Editing a nanobody against a PEP-utilising enzyme mobile domain

A leucine on one of the target's helices lay against CDR2 of the starting nanobody, with a proline, a methionine, a histidine and an arginine close by. The target was the PEP-utilising enzyme mobile domain-containing protein of a Roizmanbacteria bacterium. All structures and changes in binding described here were computed, and none was measured.

Target sequence: MAIILKGTPASLGVATGKVKILHNPSEIHKVNKGDILVTEMTDPLYMHAIRKAGGIITNIGGVLCHAAIVAREFKIPCIVGTINATTVLKDEQLVSMDATKGEIQDG

Starting nanobody: QVQLQESGGGLVQAGGSLRLSCAASGSIPSNAVLGWYRQAPGKQREFVAISFGTRSAYAGSVKGRFTISRDNAKNTVYLQMNSLEPEDTAVYYCNVESLRNDYWGQGTQVTVSA

Computed backbone of the complex, before any changes:
Amino acid sequence: MAIILKGTPASLGVATGKVKILHNPSEIHKVNKGDILVTEMTDPLYMHAIRKAGGIITNIGGVLCHAAIVAREFKIPCIVGTINATTVLKDEQLVSMDATKGEIQDG
Amino acid sequence: QVQLQESGGGLVQAGGSLRLSCAASGSIPSNAVLGWYRQAPGKQREFVAISFGTRSAYAGSVKGRFTISRDNAKNTVYLQMNSLEPEDTAVYYCNVESLRNDYWGQGTQVTVSA
Repeated sequence: MAIILKGTPASLGVATGKVKILHNPSEIHKVNKGDILVTEMTDPLYMHAIRKAGGIITNIGGVLCHAAIVAREFKIPCIVGTINATTVLKDEQLVSMDATKGEIQDG
Repeated sequence: QVQLQESGGGLVQAGGSLRLSCAASGSIPSNAVLGWYRQAPGKQREFVAISFGTRSAYAGSVKGRFTISRDNAKNTVYLQMNSLEPEDTAVYYCNVESLRNDYWGQGTQVTVSA
């Protein structure tokens, strides 16, 4: 499978799940257990969605950003700094993420 | 250790208003996310409102009708519910969440009659 996005490893591990793109905290209910949370960035209002997520992907951020810190604490695979994950990926898309390599694949 | 106690529920006619209160027995951490969730019979618990600092977010079904707020001096979280509909009937739960802790109240029943 081809690599469709790359980013910075922020919390190690691998995950496969459905993409749920969140544009604001009002959408936290979209995330079901094991889904891949995809957003521009996170902040504390995303906590309920983060706790359910099987993986986290953000457009911006580094290894000390909110998403990275919380993902490491909850031991959720996390890739940050992908630039455009929210526009490249689509809701309900099945993806595999390898947060050890910072790589995301379709399927 | 924080214990949460909801109050203010009850029976109300459609179109009415209620204000729920959630009193905390200990100090709410300054970095905590405050929330209200609800569960109707036979359904999963669902998100209603959350607050952090000056920011809030709401479920689409309640946006514009419900308002979450807090009174730090009284260590209390509120949910003002206006324009209530029968579909709002549920047990409402207060939640205080931080990175390491997730506290829940026992719930207060809200019943909205047609």

Numbering is sequential along each chain and follows no antibody scheme. Initially, the binder's I50, F52 and R55 surrounded that leucine, L45, while CDR3 reached the target's M47, R51 and E73. Each round edited the incumbent, the best design up to then.

In round 1, the I50Y/A57M/E97G variant was predicted to bind the target far worse, and the starting design stayed. In CDR2, I50 had rested on the target's L45 and A57 on its P25; in CDR3, E97 had touched its M47 and formed a salt bridge with its R51. No reliable pose emerged. Crowding by the larger CDR2 side chains and loss of the CDR3 contacts were both plausible causes.

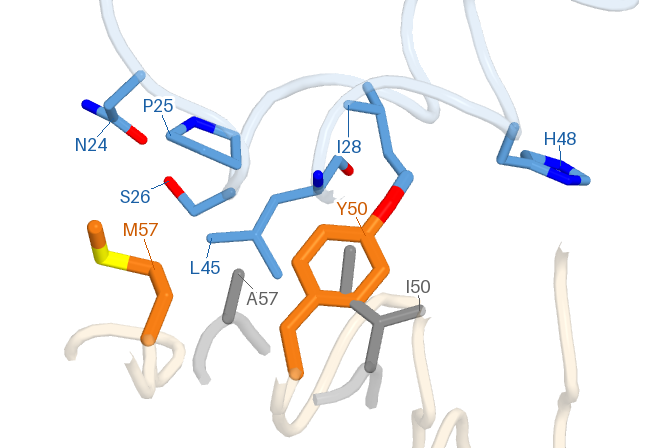
I50Y and A57M near the target's P25, I28 and L45, with old side chains gray, new ones orange and target residues blue. Each close-up shows one of several predicted models, with close polar atoms joined by dashes; some don't hold up in repeat predictions, and the text doesn't count them.

In round 2, the modelled interaction gained strength with E97L, which became the incumbent. Leucine gave up the salt bridge to the target's R51 but still lay against that residue and M47, and added H48. The binder's Y37 and N95 gained hydrogen bonds to H48, while its S98 lost a backbone hydrogen bond to R51. A nonpolar side chain apparently suited this spot, where methionine, a histidine ring and the stem of an arginine all offer surface for packing.

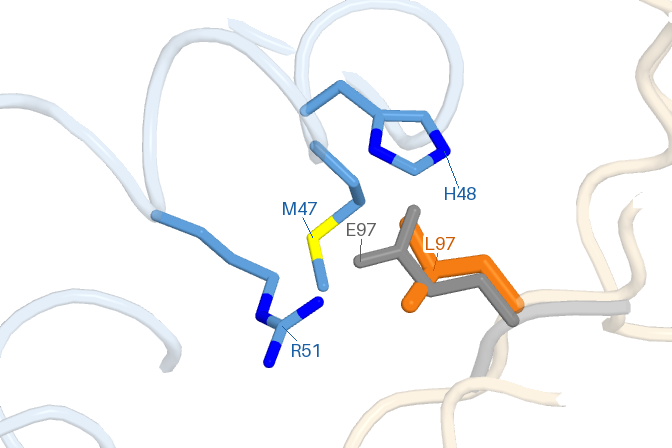
E97L with the target's M47, H48 and R51.

With V33L/R55D/S56T in round 3, the binder ended up binding far worse in the prediction, and the edits were dropped. V33 in CDR1 had touched the target's P44 and M47. In CDR2, R55 had paired with the target's D43 and leaned on L45, while S56 had no steady contact. The variant could not be placed with confidence. An aspartate facing D43 may have been repelled, though the other edits could also have contributed.

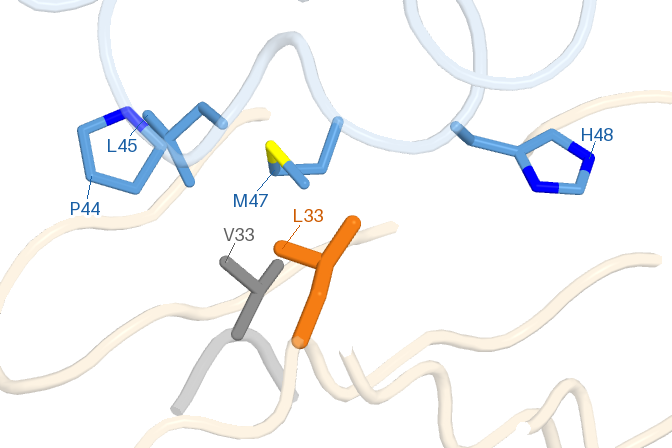
V33L with the target's P44, L45, M47 and H48.

The N31D variant of round 4, set against the incumbent, was a stronger predicted binder and replaced it. This CDR1 position went from no steady contact to just grazing the target's P44, and the binder's V33 gained contact with L45. The aspartate formed no salt bridge, so the contacts explained little of the gain.

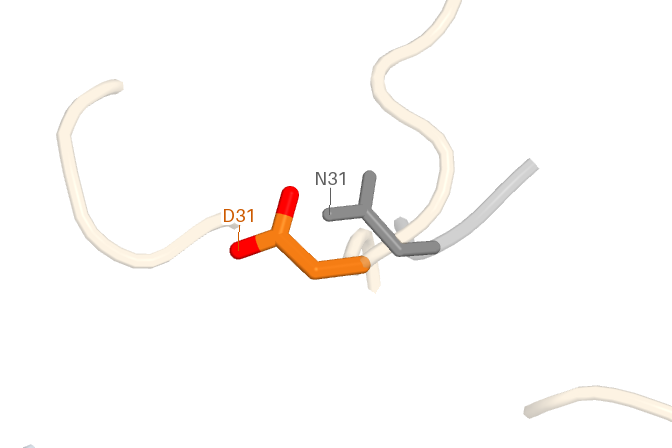
N31D, with no target residue close enough to be drawn.

In round 5, F52W/R55L/L97D left the predicted hold on the target much looser and was discarded. Tryptophan in CDR2 met the target's P44 and L45 as phenylalanine had, and L55 kept L45 but lost the salt bridge to D43. D97 left the target's M47, forming a hydrogen bond to H48 and a salt bridge to R51. The backbone at binder positions 98 and 99 also bonded to R51, while the binder's D102 lost its salt bridge there. The new polar contacts, which carry a cost in displaced water, seemingly failed to repay the losses.

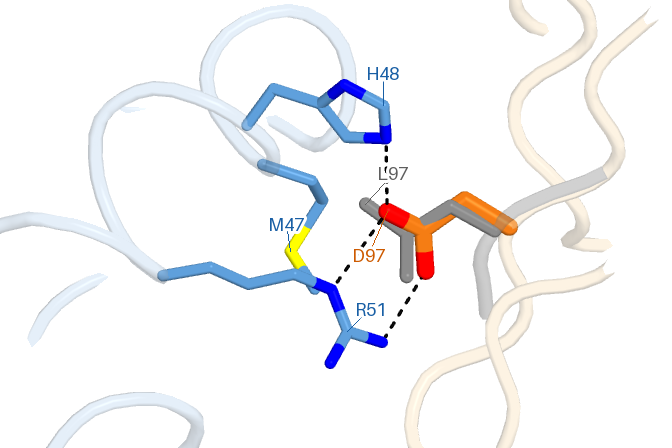
L97D with the target's M47, H48 and R51.

Round 6 tried I50V/S56A/L99V, which improved predicted affinity and was carried forward. In CDR2, the shorter V50 kept the target's L45 and added I28, and A56 brushed L45. In CDR3, V99 kept the target's E73 but gave up V70 and F74. The framework residue F47 also reached the target's H29. Smaller side chains may have let the binder settle against I28 and H29, though this round could not apportion the credit.

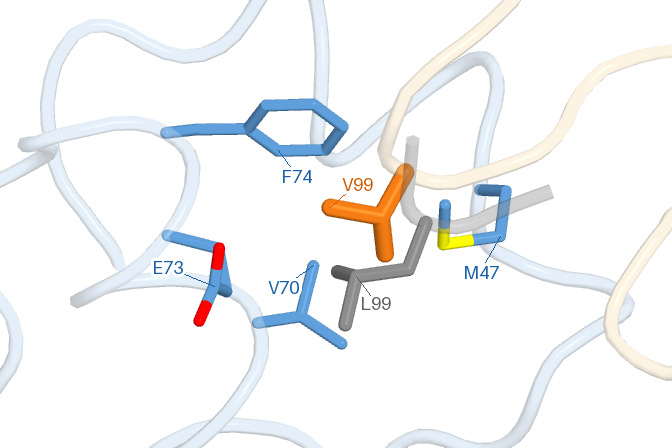
L99V with the target's M47, V70, E73 and F74.

In round 7, the R55P/Y58H/S98Y variant was expected to bind far worse, and the incumbent stood. Y58 in CDR2 had only skimmed the target's S26, as S98 in CDR3 had skimmed M47. No dependable pose was found. Proline cannot reproduce the salt bridge from R55 to the target's D43 and may have distorted the loop, but the bulky Y98 was another suspect.

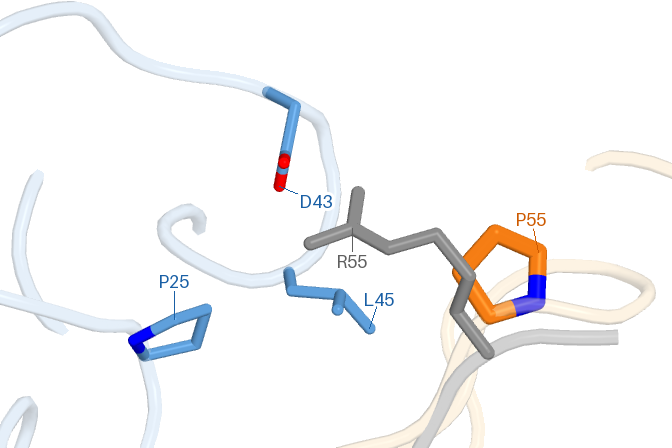
R55P with the target's P25, D43 and L45.

In round 8, the computed interaction lost a great deal of strength with F52T/R55Q/Y58V, which was set aside. T52 still touched the target's P44 and L45, Q55 kept L45 without the salt bridge to D43, and V58 made a backbone hydrogen bond to S26. The binder's F47 and V50 lost the target's H29 and I28, respectively. Less nonpolar cover at 52 and the missing charge at 55 could each have mattered.

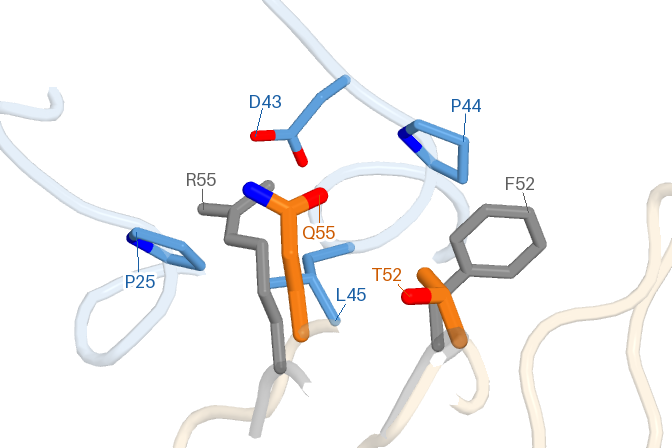
F52T and R55Q with the target's P25, D43, P44 and L45.

As for L97M in round 9, the binder ended up binding worse in the model, so leucine stayed. Methionine touched the same target residues, M47, H48 and R51, but the hydrogen bond from the framework's Y37 to H48 disappeared. Nonpolar character alone was apparently insufficient, and leucine's branched shape may have fitted better beside the histidine.

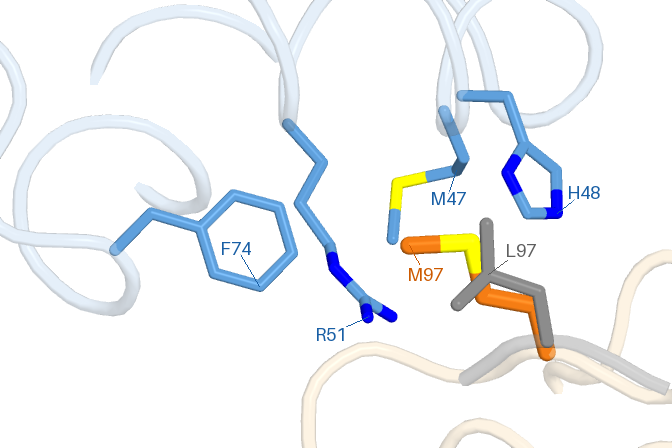
L97M with the target's M47, H48, R51 and F74.

The D31N/L97E/V99L variant of round 10 was a far weaker predicted binder than the incumbent and was not kept. These edits restored three starting residues. Position 31 had no steady contact in either form, and L99 regained the target's V70. E97 recovered its salt bridge to R51, and the binder's S98 its backbone bond, but position 97 no longer touched the target's H48. The binder's V33, F47 and V50 also lost the target's M47, H29 and I28, respectively. The decline was consistent with undoing rounds 2 and 4.

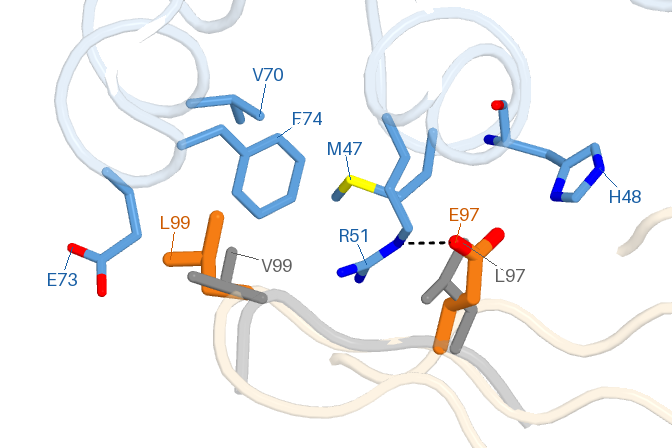
L97E and V99L with the target's M47, H48, R51, V70, E73 and F74.

In round 11, F52I/A57P/N95G left the modelled hold far looser, and the incumbent remained. F52 had covered the target's P44 and L45, A57 had met P25, and N95 in CDR3 had hydrogen-bonded to H48. The variant yielded no trustworthy pose. It removed an aromatic ring and a hydrogen-bonding side chain while constraining the CDR2 backbone, and these effects could not be separated.

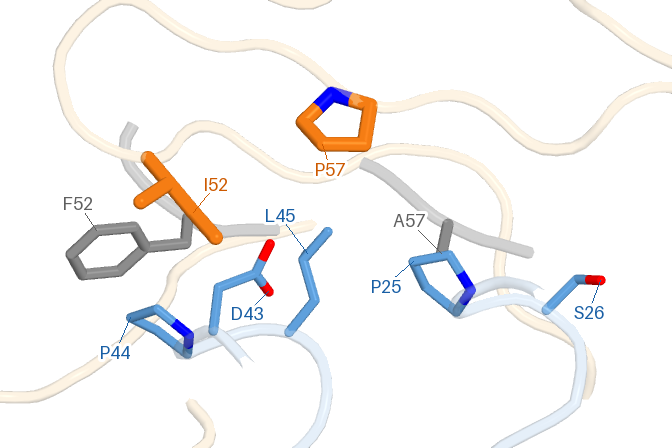
F52I and A57P with the target's P25, S26, D43, P44 and L45.

Round 12 tried A57N, which sharply weakened predicted affinity and was dropped. Asparagine still touched the target's P25, but the binder's F47 and V50 lost the target's H29 and I28. A larger, polar side chain against the proline ring may have pushed this edge of the binder away. The failures with methionine and proline here, though confounded by other edits, also fitted a preference for alanine.

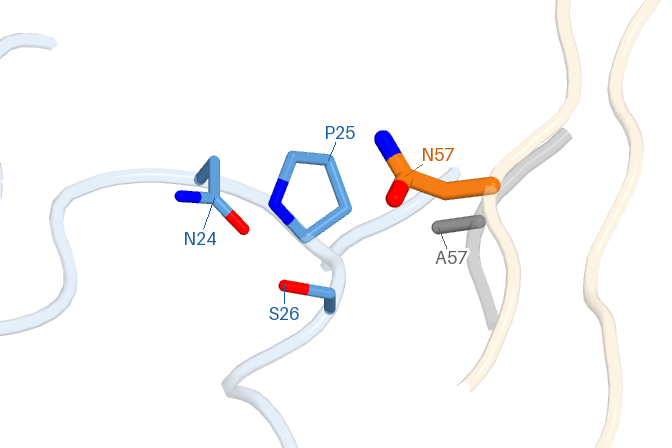
A57N with the target's N24, P25 and S26.

In round 13, the F52I/Y58F/L97K variant was predicted to bind far worse and was discarded. With no convincing pose, its contacts were unknown. Isoleucine removed the ring that had covered the target's P44 and L45, and lysine would have brought a positive charge near the target's R51. Either seemed a likelier cause than losing the hydroxyl of Y58, which had hardly touched the target.

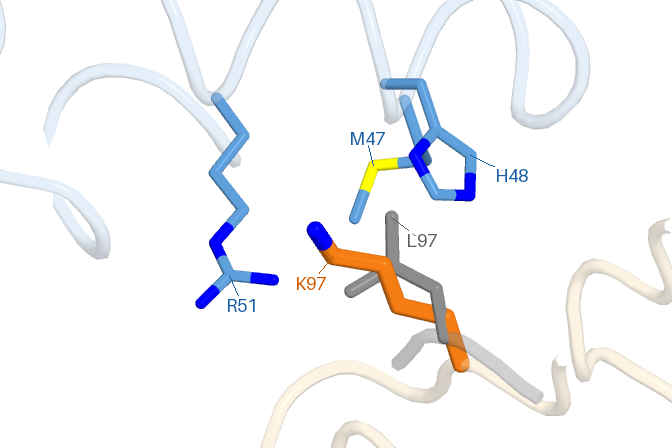
L97K with the target's M47, H48 and R51, the variant being laid onto the earlier design's pose.

In round 14, the predicted interaction kept about the same strength with V99L, and valine was retained. Leucine added the target's V70 to the existing contact with E73, to no clear benefit. This suggested that the gain in round 6 had come from I50V, S56A or both.

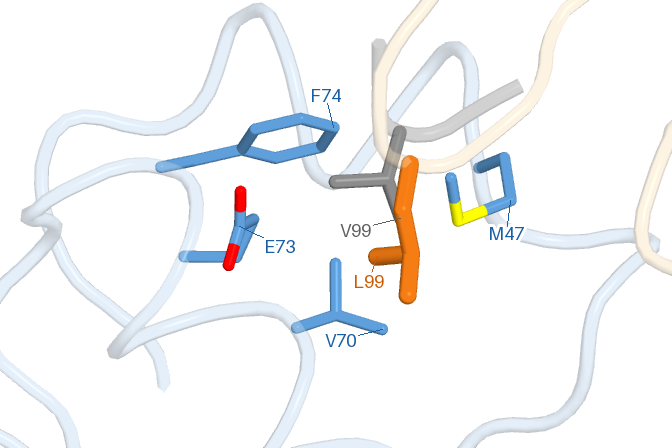
V99L with the target's M47, V70, E73 and F74.

With Y58F in round 15, the binder was expected to bind about as well as before, and the incumbent kept its place. Where tyrosine had grazed the target's S26, phenylalanine made a backbone hydrogen bond to it. The hydroxyl appeared dispensable, which made this edit an unlikely culprit in round 13.

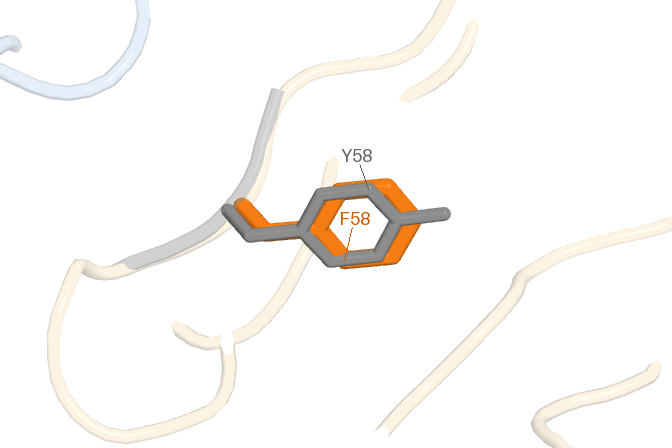
Y58F, with no target residue close enough to be drawn.

The S98G variant of round 16 was a much weaker predicted binder than the incumbent, so serine stayed. Both residues only brushed the target's M47, yet the binder's V33, F47 and V50 lost the target's M47, H29 and I28, respectively. The local contact did not explain this, although glycine may have loosened CDR3 and shifted the whole binder.

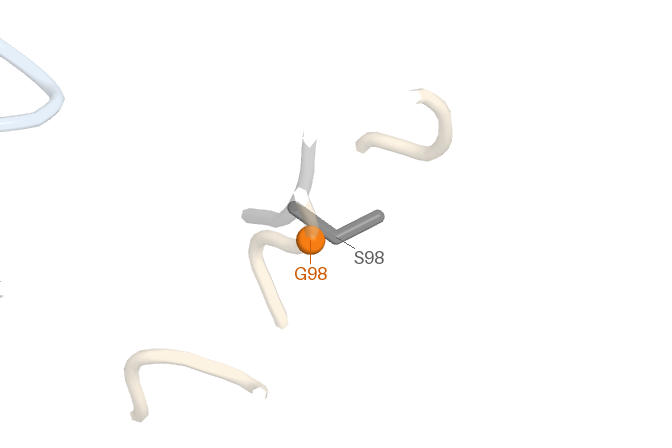
S98G, with no target residue close enough to be drawn.

The best design was the incumbent from round 6, carrying N31D/I50V/S56A/E97L/L99V. It was predicted to bind far better than the start, and its interface was modelled with confidence.

Final nanobody: QVQLQESGGGLVQAGGSLRLSCAASGSIPSDAVLGWYRQAPGKQREFVAVSFGTRAAYAGSVKGRFTISRDNAKNTVYLQMNSLEPEDTAVYYCNVLSVRNDYWGQGTQVTVSA

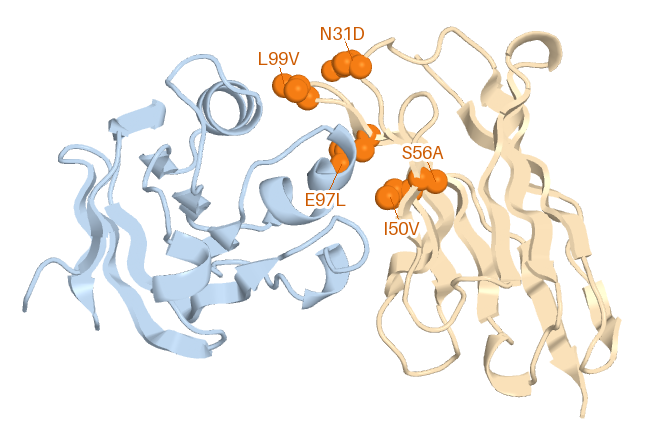
The whole final complex, with the target pale blue, the binder pale orange and side chains that differ from the start as orange spheres.

The predictions favored a closely fitted nonpolar interface supported by a few polar contacts. Binder position 97 did best with leucine against the target's M47, H48 and R51, ahead of methionine or glutamate. The binder's Y37 and N95 hydrogen-bonded to the target's H48, and its D102 supplied the salt bridge to R51. Around the target's P44 and L45, the favored set was the binder's V33, V50 and F52, with R55 also pairing with the target's D43. Every replacement of F52 or R55 fared badly, though always alongside other edits.

The predictions also favored alanine at binder position 57, serine at 98 and, for unclear reasons, aspartate at 31. Position 58 accepted tyrosine or phenylalanine, and 99 accepted valine or leucine. They argued against charge at 97, a larger polar residue at 57 and glycine at 98, and against disturbing the contacts of the binder's F47 and V50 with the target's H29 and I28, whose loss repeatedly accompanied large drops in predicted binding.